User: The target is a DUF4242 domain-containing protein from Actinomycetota.

Target sequence: MPDYCLELYLAGGSRSALEEAAERARAVADSFGAGGRSVRYLRSTYLVEDETCLHFFAAFSGEDVAEAARQAGLTGDRVTRSIDTDHTLQRVREVRRAPKEGGVP

Starting nanobody, numbered sequentially along the chain: DVQLQESGGGLVQAGGSLRLSCAASGSISSFTLVGWWRQAPGKEREFVARILNGDDTYLADSVKGRFTISIDSAENTLALQMNRLKPEDTAVYYCFAYRKRQYWGQGTQVTVSS

Structure prediction before any mutation:
């Protein structure tokens, strides 16, 4: 399931304002998923100097994210496909083991 | 712990009206988001309408112009006024409330006969 980024402006953002917006994003994803379309909230990031909120979701389509955002009152400027390179420590350990087993002799 | 209880469902002819109510054990106005979802037999639950922060209303396209969502602060209830009902509106309607976590009612059946 691909990742998507919902971008929206939040003037004078604070930690509490970001946390409130993130809670709404998560609530919508939970409700939308219960309706049988899969939208899963991942995380939010606030770009302080740009005054921009980025809300990340896993979904089958960007339109599902846009609809979930409308349901949550997070009407952003755009929804775009995103790629996340962040890996878990467990996944990193598994990758290192694999080279030893499948290494080029 | 918050409890939500729906009422006002029933059988109605196509073109008719129903008003659903959702009573909350806590203050309904304290929730960041309150709304209605519905589930028809053999289908997945779908969004109907919600109110954000007490005054920001959003309705699904399929019900715009026919349904109205509101909060009655005096009665501490969330209401859904459903007009010009269609057989496609037949479903169990669930009250939903969110503040830090989600809360669901048990649902009320709405049946629209042709």
């Amino acid at each position: 399931m691909p990742d998507y980024c919902l971008e929206l402006y939040l003037a004078g953002g604070s930690r509490s304002a970001l946390e409130e917006a993130a809670e709404r994003a998560r609530a919508v994803a939970d409700s939308f998923g219960a309706g049988g379309r899969s939208v899963r909230y991942l995380r939010s990031t606030y770009l302080v100097e740009d005054e921009t909120c980025l809300h990340f979701f896993a979904a089958f389509s960007g339109e599902d994210v846009a609809e979930a955002a409308r349901q949550a009152g997070l009407t952003g400027d755009r929804v775009t496909r995103s790629i996340d390179t962040d890996h878990t420590l467990q996944r990193v350990r598994e990758v290192r083991r694999a080279p030893k087993e499948g290494g080029v002799p | 712990d918050v409890q939500l209880q729906e009422s006002g469902g029933g059988l109605v002819q196509a073109g008719g009206s129903l008003r659903l109510s959702c009573a909350a054990s806590g203050s309904i106005s304290s929730f960041t988001l309150v709304g209605w979802w519905r589930q028809a037999p053999g289908k997945e639950r779908e969004f109907v309408a919600r109110i954000l922060n007490g005054d920001d209303t959003y309705l699904a396209d399929s019900v715009k112009g026919r349904f109205t969502i509101s909060i009655d602060s005096a009665e501490n209830t969330l209401a859904l006024q459903m007009n010009r009902l269609k057989p496609e509106d037949t479903a169990v309607y669930y009250c939903f409330a969110y503040r830090k976590r989600q809360y669901w009612g048990q649902g009320t059946q709405v049946t629209v006969s042709s």

Reply: Every structure and every effect on binding described here comes from computation, not from an experiment.

User: Is the nanobody with Tyr98→Lys predicted to bind more tightly than the starting design, our reference?

Reply: No; predicted binding is far weaker. In the binder's CDR3, Tyr98 rests against the target's helical residues Glu23 and Ala27. With lysine, no reliable binding pose emerges. A positive charge might seem to suit Glu23, but a flexible chain probably replaces the ring's packing poorly.

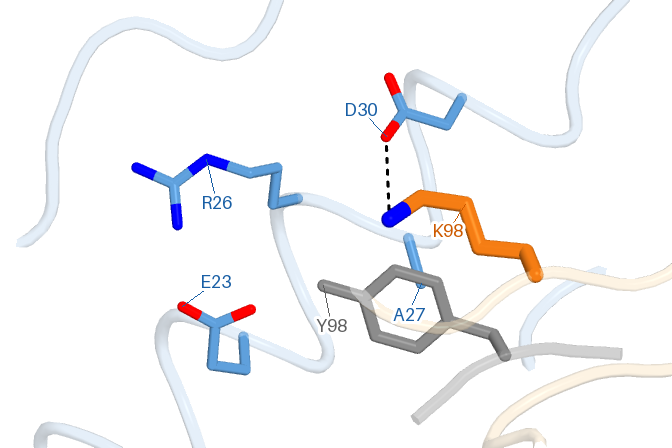
Tyr98→Lys near target Glu23, Arg26, Ala27 and Asp30, with the old side chain gray, the new one orange and target residues blue. Each close-up shows one of several predicted models, with close polar atoms joined by dashes; a bond that most other predictions lack is treated as absent in the text.

User: Would Tyr58→Gln bind the target better or worse?

Reply: Worse than the reference, by prediction. Tyr58, in CDR2, hydrogen-bonds to the target's Glu67 and Arg70 and lies against both, as well as Gln71. Glutamine can also form hydrogen bonds, but it is shorter and has no aromatic face, which may be why its placement is uncertain.

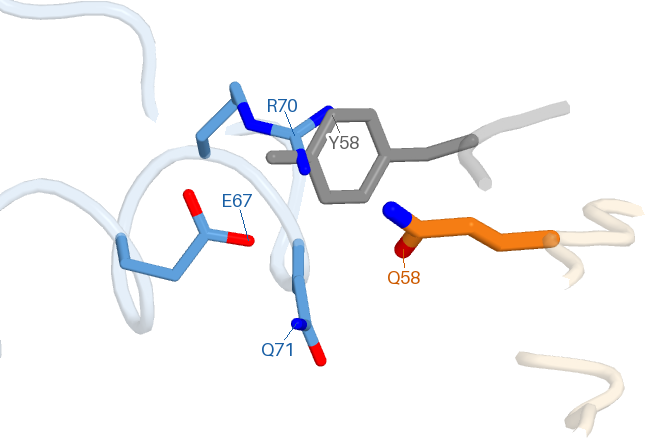
Tyr58→Gln beside target Glu67, Arg70 and Gln71.

User: Weaker or stronger: the binder with Tyr98→Phe?

Reply: Much stronger in the prediction, so this becomes the reference. Phe98 keeps the packing on target Glu23 and Ala27 and adds Arg24. The binder's Leu33 also gains contact with Arg24, and its Trp37 hydrogen-bonds to target Ser31, while its Glu44 loses touch with target Gly36. The tyrosine hydroxyl had no hydrogen bond to the target, so removing it plausibly lets the ring settle against the nonpolar parts of these side chains.

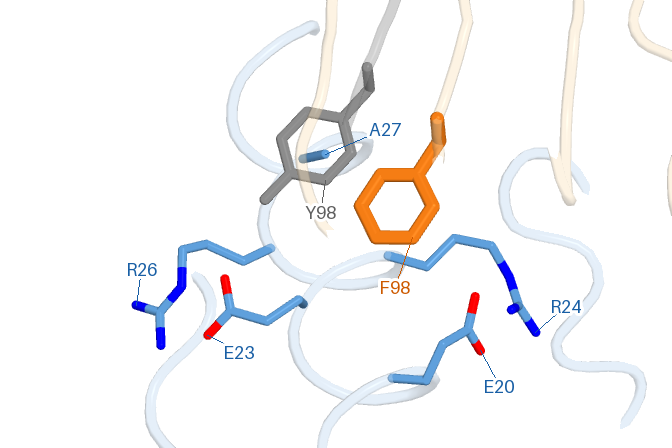
Tyr98→Phe among target Glu20, Glu23, Arg24, Arg26 and Ala27.

User: Say whether Phe98→Gln is expected to hurt or help binding.

Reply: It is expected to hurt badly. The ring that covered target Glu23, Arg24 and Ala27 is gone, and the model cannot place the variant dependably. Despite its charged residues, this patch seems to reward nonpolar packing over a flexible polar group.

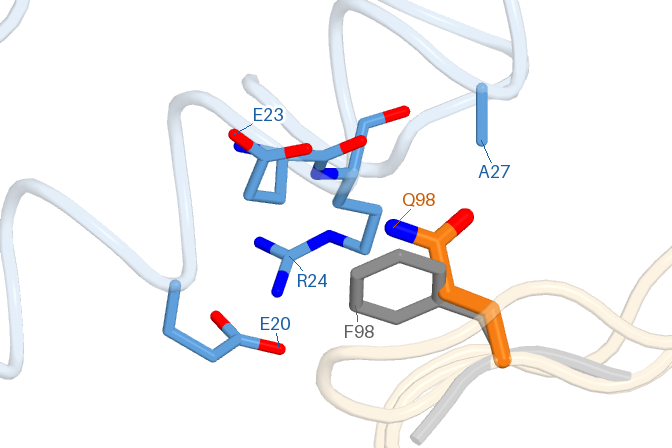
Phe98→Gln, overlaid on the reference pose, near target Glu20, Glu23, Arg24 and Ala27.

User: Does Ser29→Leu/Thr32→Ser/Gln102→Phe outperform the reference?

Reply: No, it is predicted to underperform. In CDR1, position 29 makes no lasting contact as either residue. Thr32 hydrogen-bonded to target Glu20 and leaned on Arg24, whereas serine only grazes them. In CDR3, Phe102 extends the glutamine's contact with target Ala27 to Val28. However, the binder's Trp37 and Trp104 lose their interactions with target Ser31, and its Arg50 stops packing on target Gln71. This design alone cannot separate the three mutations.

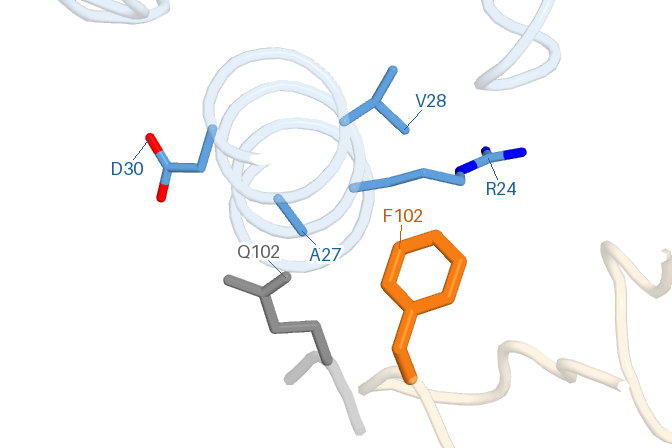
Gln102→Phe near target Arg24, Ala27, Val28 and Asp30.

User: Does Gln102→Phe by itself bind more tightly than the reference?

Reply: No; computed binding is weaker. Phe102 touches target Arg24 as well as Ala27, but the binder's Phe98 loses Ala27. The Trp37 hydrogen bond and Arg50 packing disappear again. This mutation is therefore enough to cause a loss, perhaps because its bulk unsettles the neighbouring side chains.

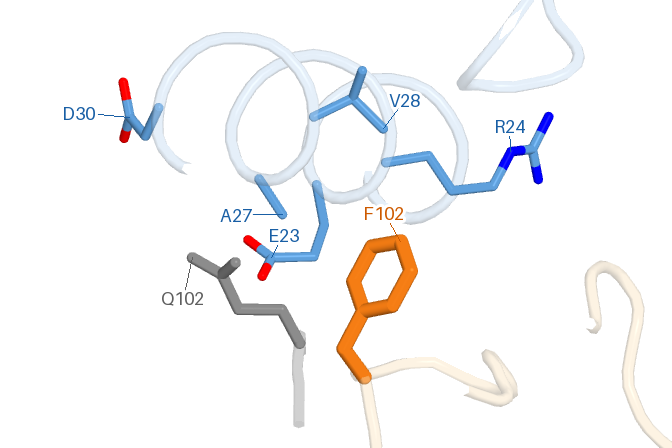
Gln102→Phe beside target Glu23, Arg24, Ala27, Val28 and Asp30.

User: Would Phe98→His bind better or worse?

Reply: Far worse, as modelled. The pose shifts, with His98 hydrogen-bonding to target Glu23 and Asp30 and packing on Arg26, Ala27 and Asp30 instead of Arg24. The binder's Thr32 trades its bond to target Glu20 for one to Glu23, and its Leu33 loses target Arg24 and Ala72. The polar ring finds partners, apparently at the expense of better packing.

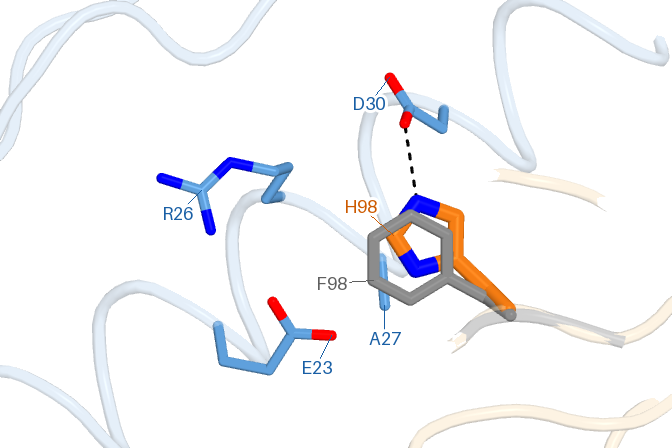
Phe98→His near target Glu23, Arg26, Ala27 and Asp30, with the reference binder overlaid on the new pose.

User: Weaker or stronger with Arg50→Asn?

Reply: Much weaker, the prediction says. Arg50, in CDR2, hydrogen-bonds to the backbone of target Arg70 and Gln71 near a helix end, and packs against Gln71. Backbone carbonyls at such a site are good partners for arginine. Asparagine is neutral and probably too short to reach them, and no convincing pose remains.

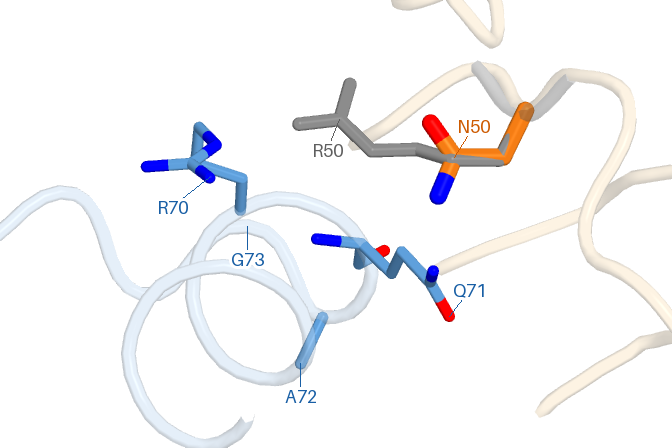
Arg50→Asn, overlaid on the reference pose, by target Arg70, Gln71, Ala72 and Gly73.

User: Does Thr32→Pro/Arg50→Ser/Phe96→Ile hurt or help?

Reply: It hurts predicted binding greatly and leaves the pose unresolved. Proline lacks the hydroxyl that Thr32 could offer target Glu20, and serine lacks arginine's reach to the target backbone. The binder's Phe96, in CDR3, only brushed target Ala27. Losing Arg50 is a plausible cause, given the asparagine result, but it is not isolated here.

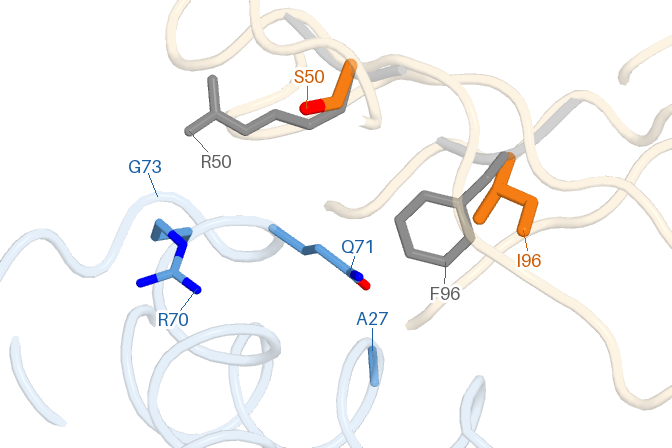
Arg50→Ser and Phe96→Ile, overlaid on the reference pose, near target Ala27, Arg70, Gln71 and Gly73.

User: Does Thr32→Pro/Tyr58→Ser/Phe98→His outperform the reference?

Reply: No, it is computed to fall far short, without a trustworthy pose. It alters the binder's contacts with target Glu20, the Glu67 patch and the Arg24 patch all at once. His98 was already very costly alone, so little can be concluded about the other two mutations.

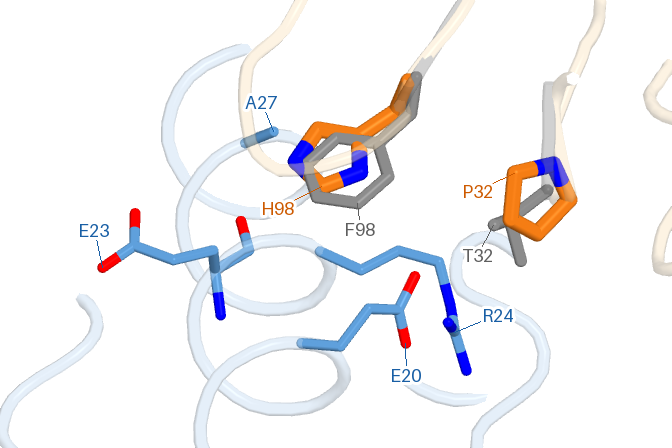
Phe98→His and Thr32→Pro, overlaid on the reference pose, near target Glu20, Glu23, Arg24 and Ala27.

User: Does Leu33→Val/Phe96→Ser/Gln102→Tyr bind more tightly?

Reply: No; expected binding is far weaker, and the docking is uncertain. Leu33, in CDR1, bridges target Arg24 and Ala72, a gap that valine may be too short to span. Ser96 removes a ring near target Ala27, while Tyr102 adds one where phenylalanine was unfavorable. Any of these could contribute.

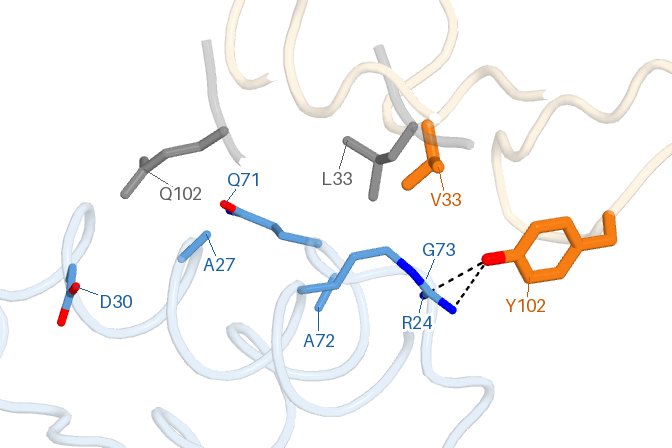
Leu33→Val and Gln102→Tyr near target Arg24, Ala27, Asp30, Gln71, Ala72 and Gly73.

User: Would Tyr58→Leu/Phe96→His/Phe98→Thr bind better or worse?

Reply: Far worse by prediction, with no settled pose. Leucine cannot make Tyr58's hydrogen bonds to target Glu67 and Arg70. Threonine offers target Glu23, Arg24 and Ala27 less nonpolar surface than Phe98, and His96 adds polarity nearby. Both patches probably suffer, in unknown proportions.

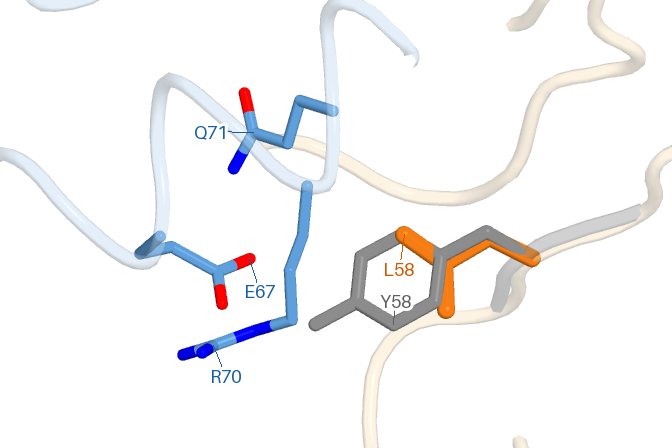
Tyr58→Leu, overlaid on the reference pose, beside target Glu67, Arg70 and Gln71.

User: Weaker or stronger: Phe96→Ile/Phe98→Met/Gln102→Arg?

Reply: Much weaker, as computed, and again the binder has no clear placement. All three CDR3 positions lay against or near target Ala27. Methionine is nonpolar but more flexible than a ring, and Arg102 brings a charge near target Arg24. Either might matter, as might the loss of Phe96.

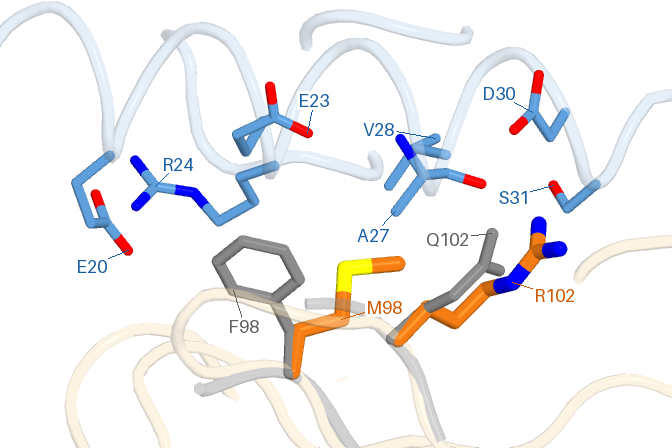
Phe98→Met and Gln102→Arg, overlaid on the reference pose, along target Glu20, Glu23, Arg24, Ala27, Val28, Asp30 and Ser31.

User: Say whether Leu33→Glu/Tyr58→Leu/Phe98→Leu hurts or helps.

Reply: It hurts severely in the prediction, which yields no dependable complex. Glu33 could in principle pair with target Arg24, but it puts a charge where leucine packed against Ala72. The binder also loses its rings at 58 and 98, so no single mutation can be blamed.

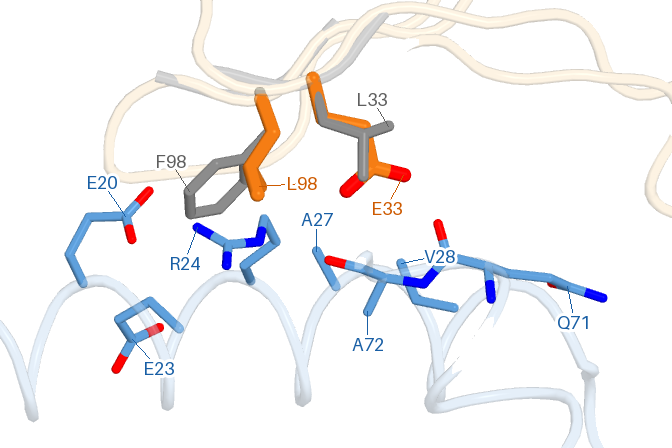
Phe98→Leu and Leu33→Glu, overlaid on the reference pose, near target Glu20, Glu23, Arg24, Ala27, Val28, Gln71 and Ala72.

User: Does Leu33→Thr outperform the reference?

Reply: No, it is predicted to do far worse, with the pose left in doubt. Threonine is shorter and more polar than leucine. Since nothing else changes, the space between target Arg24 and Ala72 appears to need a sizeable hydrophobic side chain.

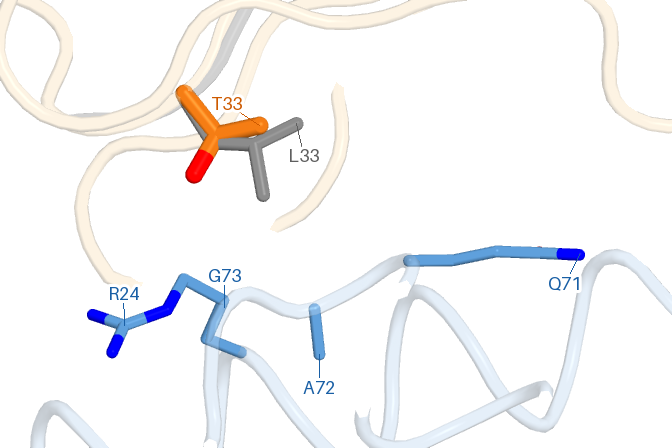
Leu33→Thr, overlaid on the reference pose, by target Arg24, Gln71, Ala72 and Gly73.

User: Does Arg50→Lys bind more tightly?

Reply: No; modelled binding is far weaker. The binder adopts a different pose, in which Lys50 hydrogen-bonds to target Ser31 and Gln71, and the bond to the Arg70 backbone is gone. Charge alone seems insufficient. Arginine's broad guanidinium group can engage neighbouring carbonyls in a way that lysine's single amine probably cannot.

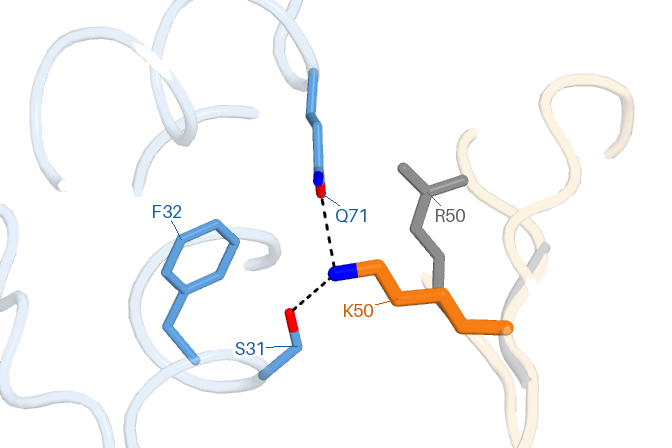
Arg50→Lys near target Ser31, Phe32 and Gln71, with the reference binder overlaid on the new pose.

User: Would Tyr58→Phe bind better or worse?

Reply: Worse, according to the prediction. Phe58 still lies against target Glu67, Arg70 and Gln71, but the hydrogen bonds to the first two vanish. Removing a hydroxyl helped at binder position 98, where it had no target partner. Here it has partners and appears worth keeping.

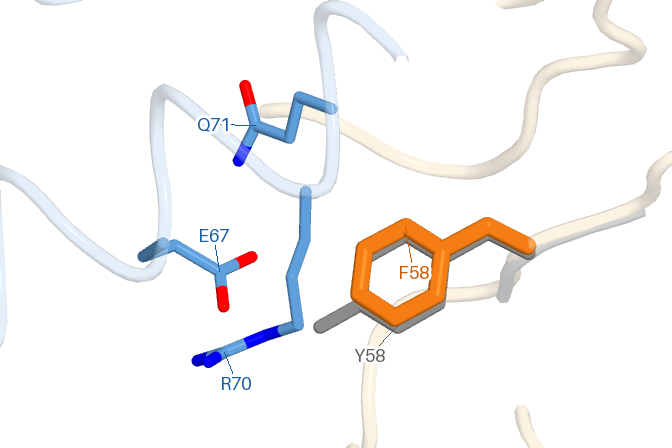
Tyr58→Phe against target Glu67, Arg70 and Gln71.

User: Weaker or stronger: Thr32→Asn/Leu33→Phe/Phe98→Pro?

Reply: Stronger, as predicted, making this the new reference. The pose shifts. Asn32 only skims target Glu20, giving up threonine's hydrogen bond. Phe33 keeps the bridge between target Arg24 and Ala72 with a larger side chain, and Pro98 sits against Glu20 and Arg24.

The binder's Trp37 now packs on target Ala27 and Val28 instead of Ser31, and its Phe96 closes onto Ala27. Its Trp104 leaves target Ser31, and its Arg50 no longer packs on target Gln71. Compact, nonpolar proline may let other rings take over the surface Phe98 covered, but no design tests these mutations separately.

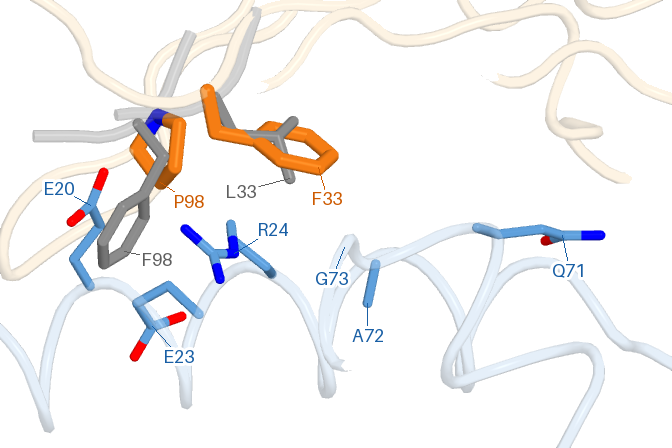
Leu33→Phe and Phe98→Pro near target Glu20, Glu23, Arg24, Gln71, Ala72 and Gly73, with the previous reference overlaid on the new pose.

User: Which design is best overall?

Reply: That last one, which differs from the start by Thr32→Asn/Leu33→Phe/Tyr98→Pro. It is predicted to bind far better than the starting nanobody, with a confidently modelled interface.

Final sequence: DVQLQESGGGLVQAGGSLRLSCAASGSISSFNFVGWWRQAPGKEREFVARILNGDDTYLADSVKGRFTISIDSAENTLALQMNRLKPEDTAVYYCFAPRKRQYWGQGTQVTVSS

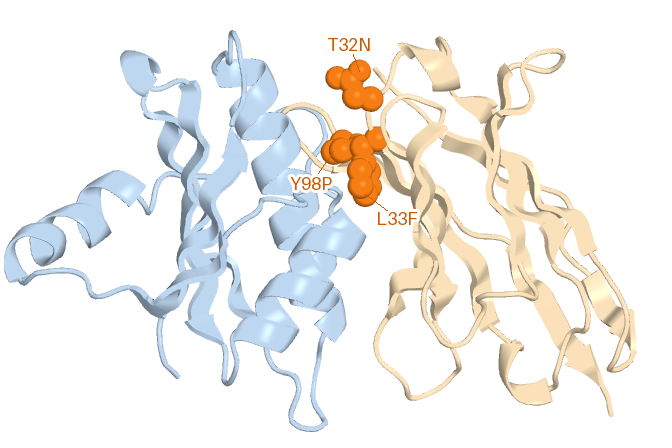
The whole final complex, with the target pale blue, the binder pale orange and side chains that differ from the start as orange spheres.

User: What does this target want from a binder?

Reply: The predictions favor nonpolar packing along the target helix from Glu20 to Val28, together with specific hydrogen bonds around its Glu67, Arg70 and Gln71.

For the packing, they favor a large hydrophobic residue at binder position 33, leucine or phenylalanine, between target Arg24 and Ala72. Position 98 does best with a rigid, nonpolar side chain: phenylalanine, or proline alongside Asn32 and Phe33. In the final pose, the binder's Trp37 covers target Ala27 and Val28 and bonds to Ser31, while its Phe96 also rests on Ala27.

For the hydrogen bonds, they favor Arg50 reaching the backbone of target Arg70 and Gln71, and Tyr58 with both ring and hydroxyl. The binder's Gln102 is also worth keeping, and ends up bonded to target Glu23.

They disfavor small polar residues at binder position 33, polar or charged ones at 98, phenylalanine at 102, and even conservative replacements of Arg50 or Tyr58.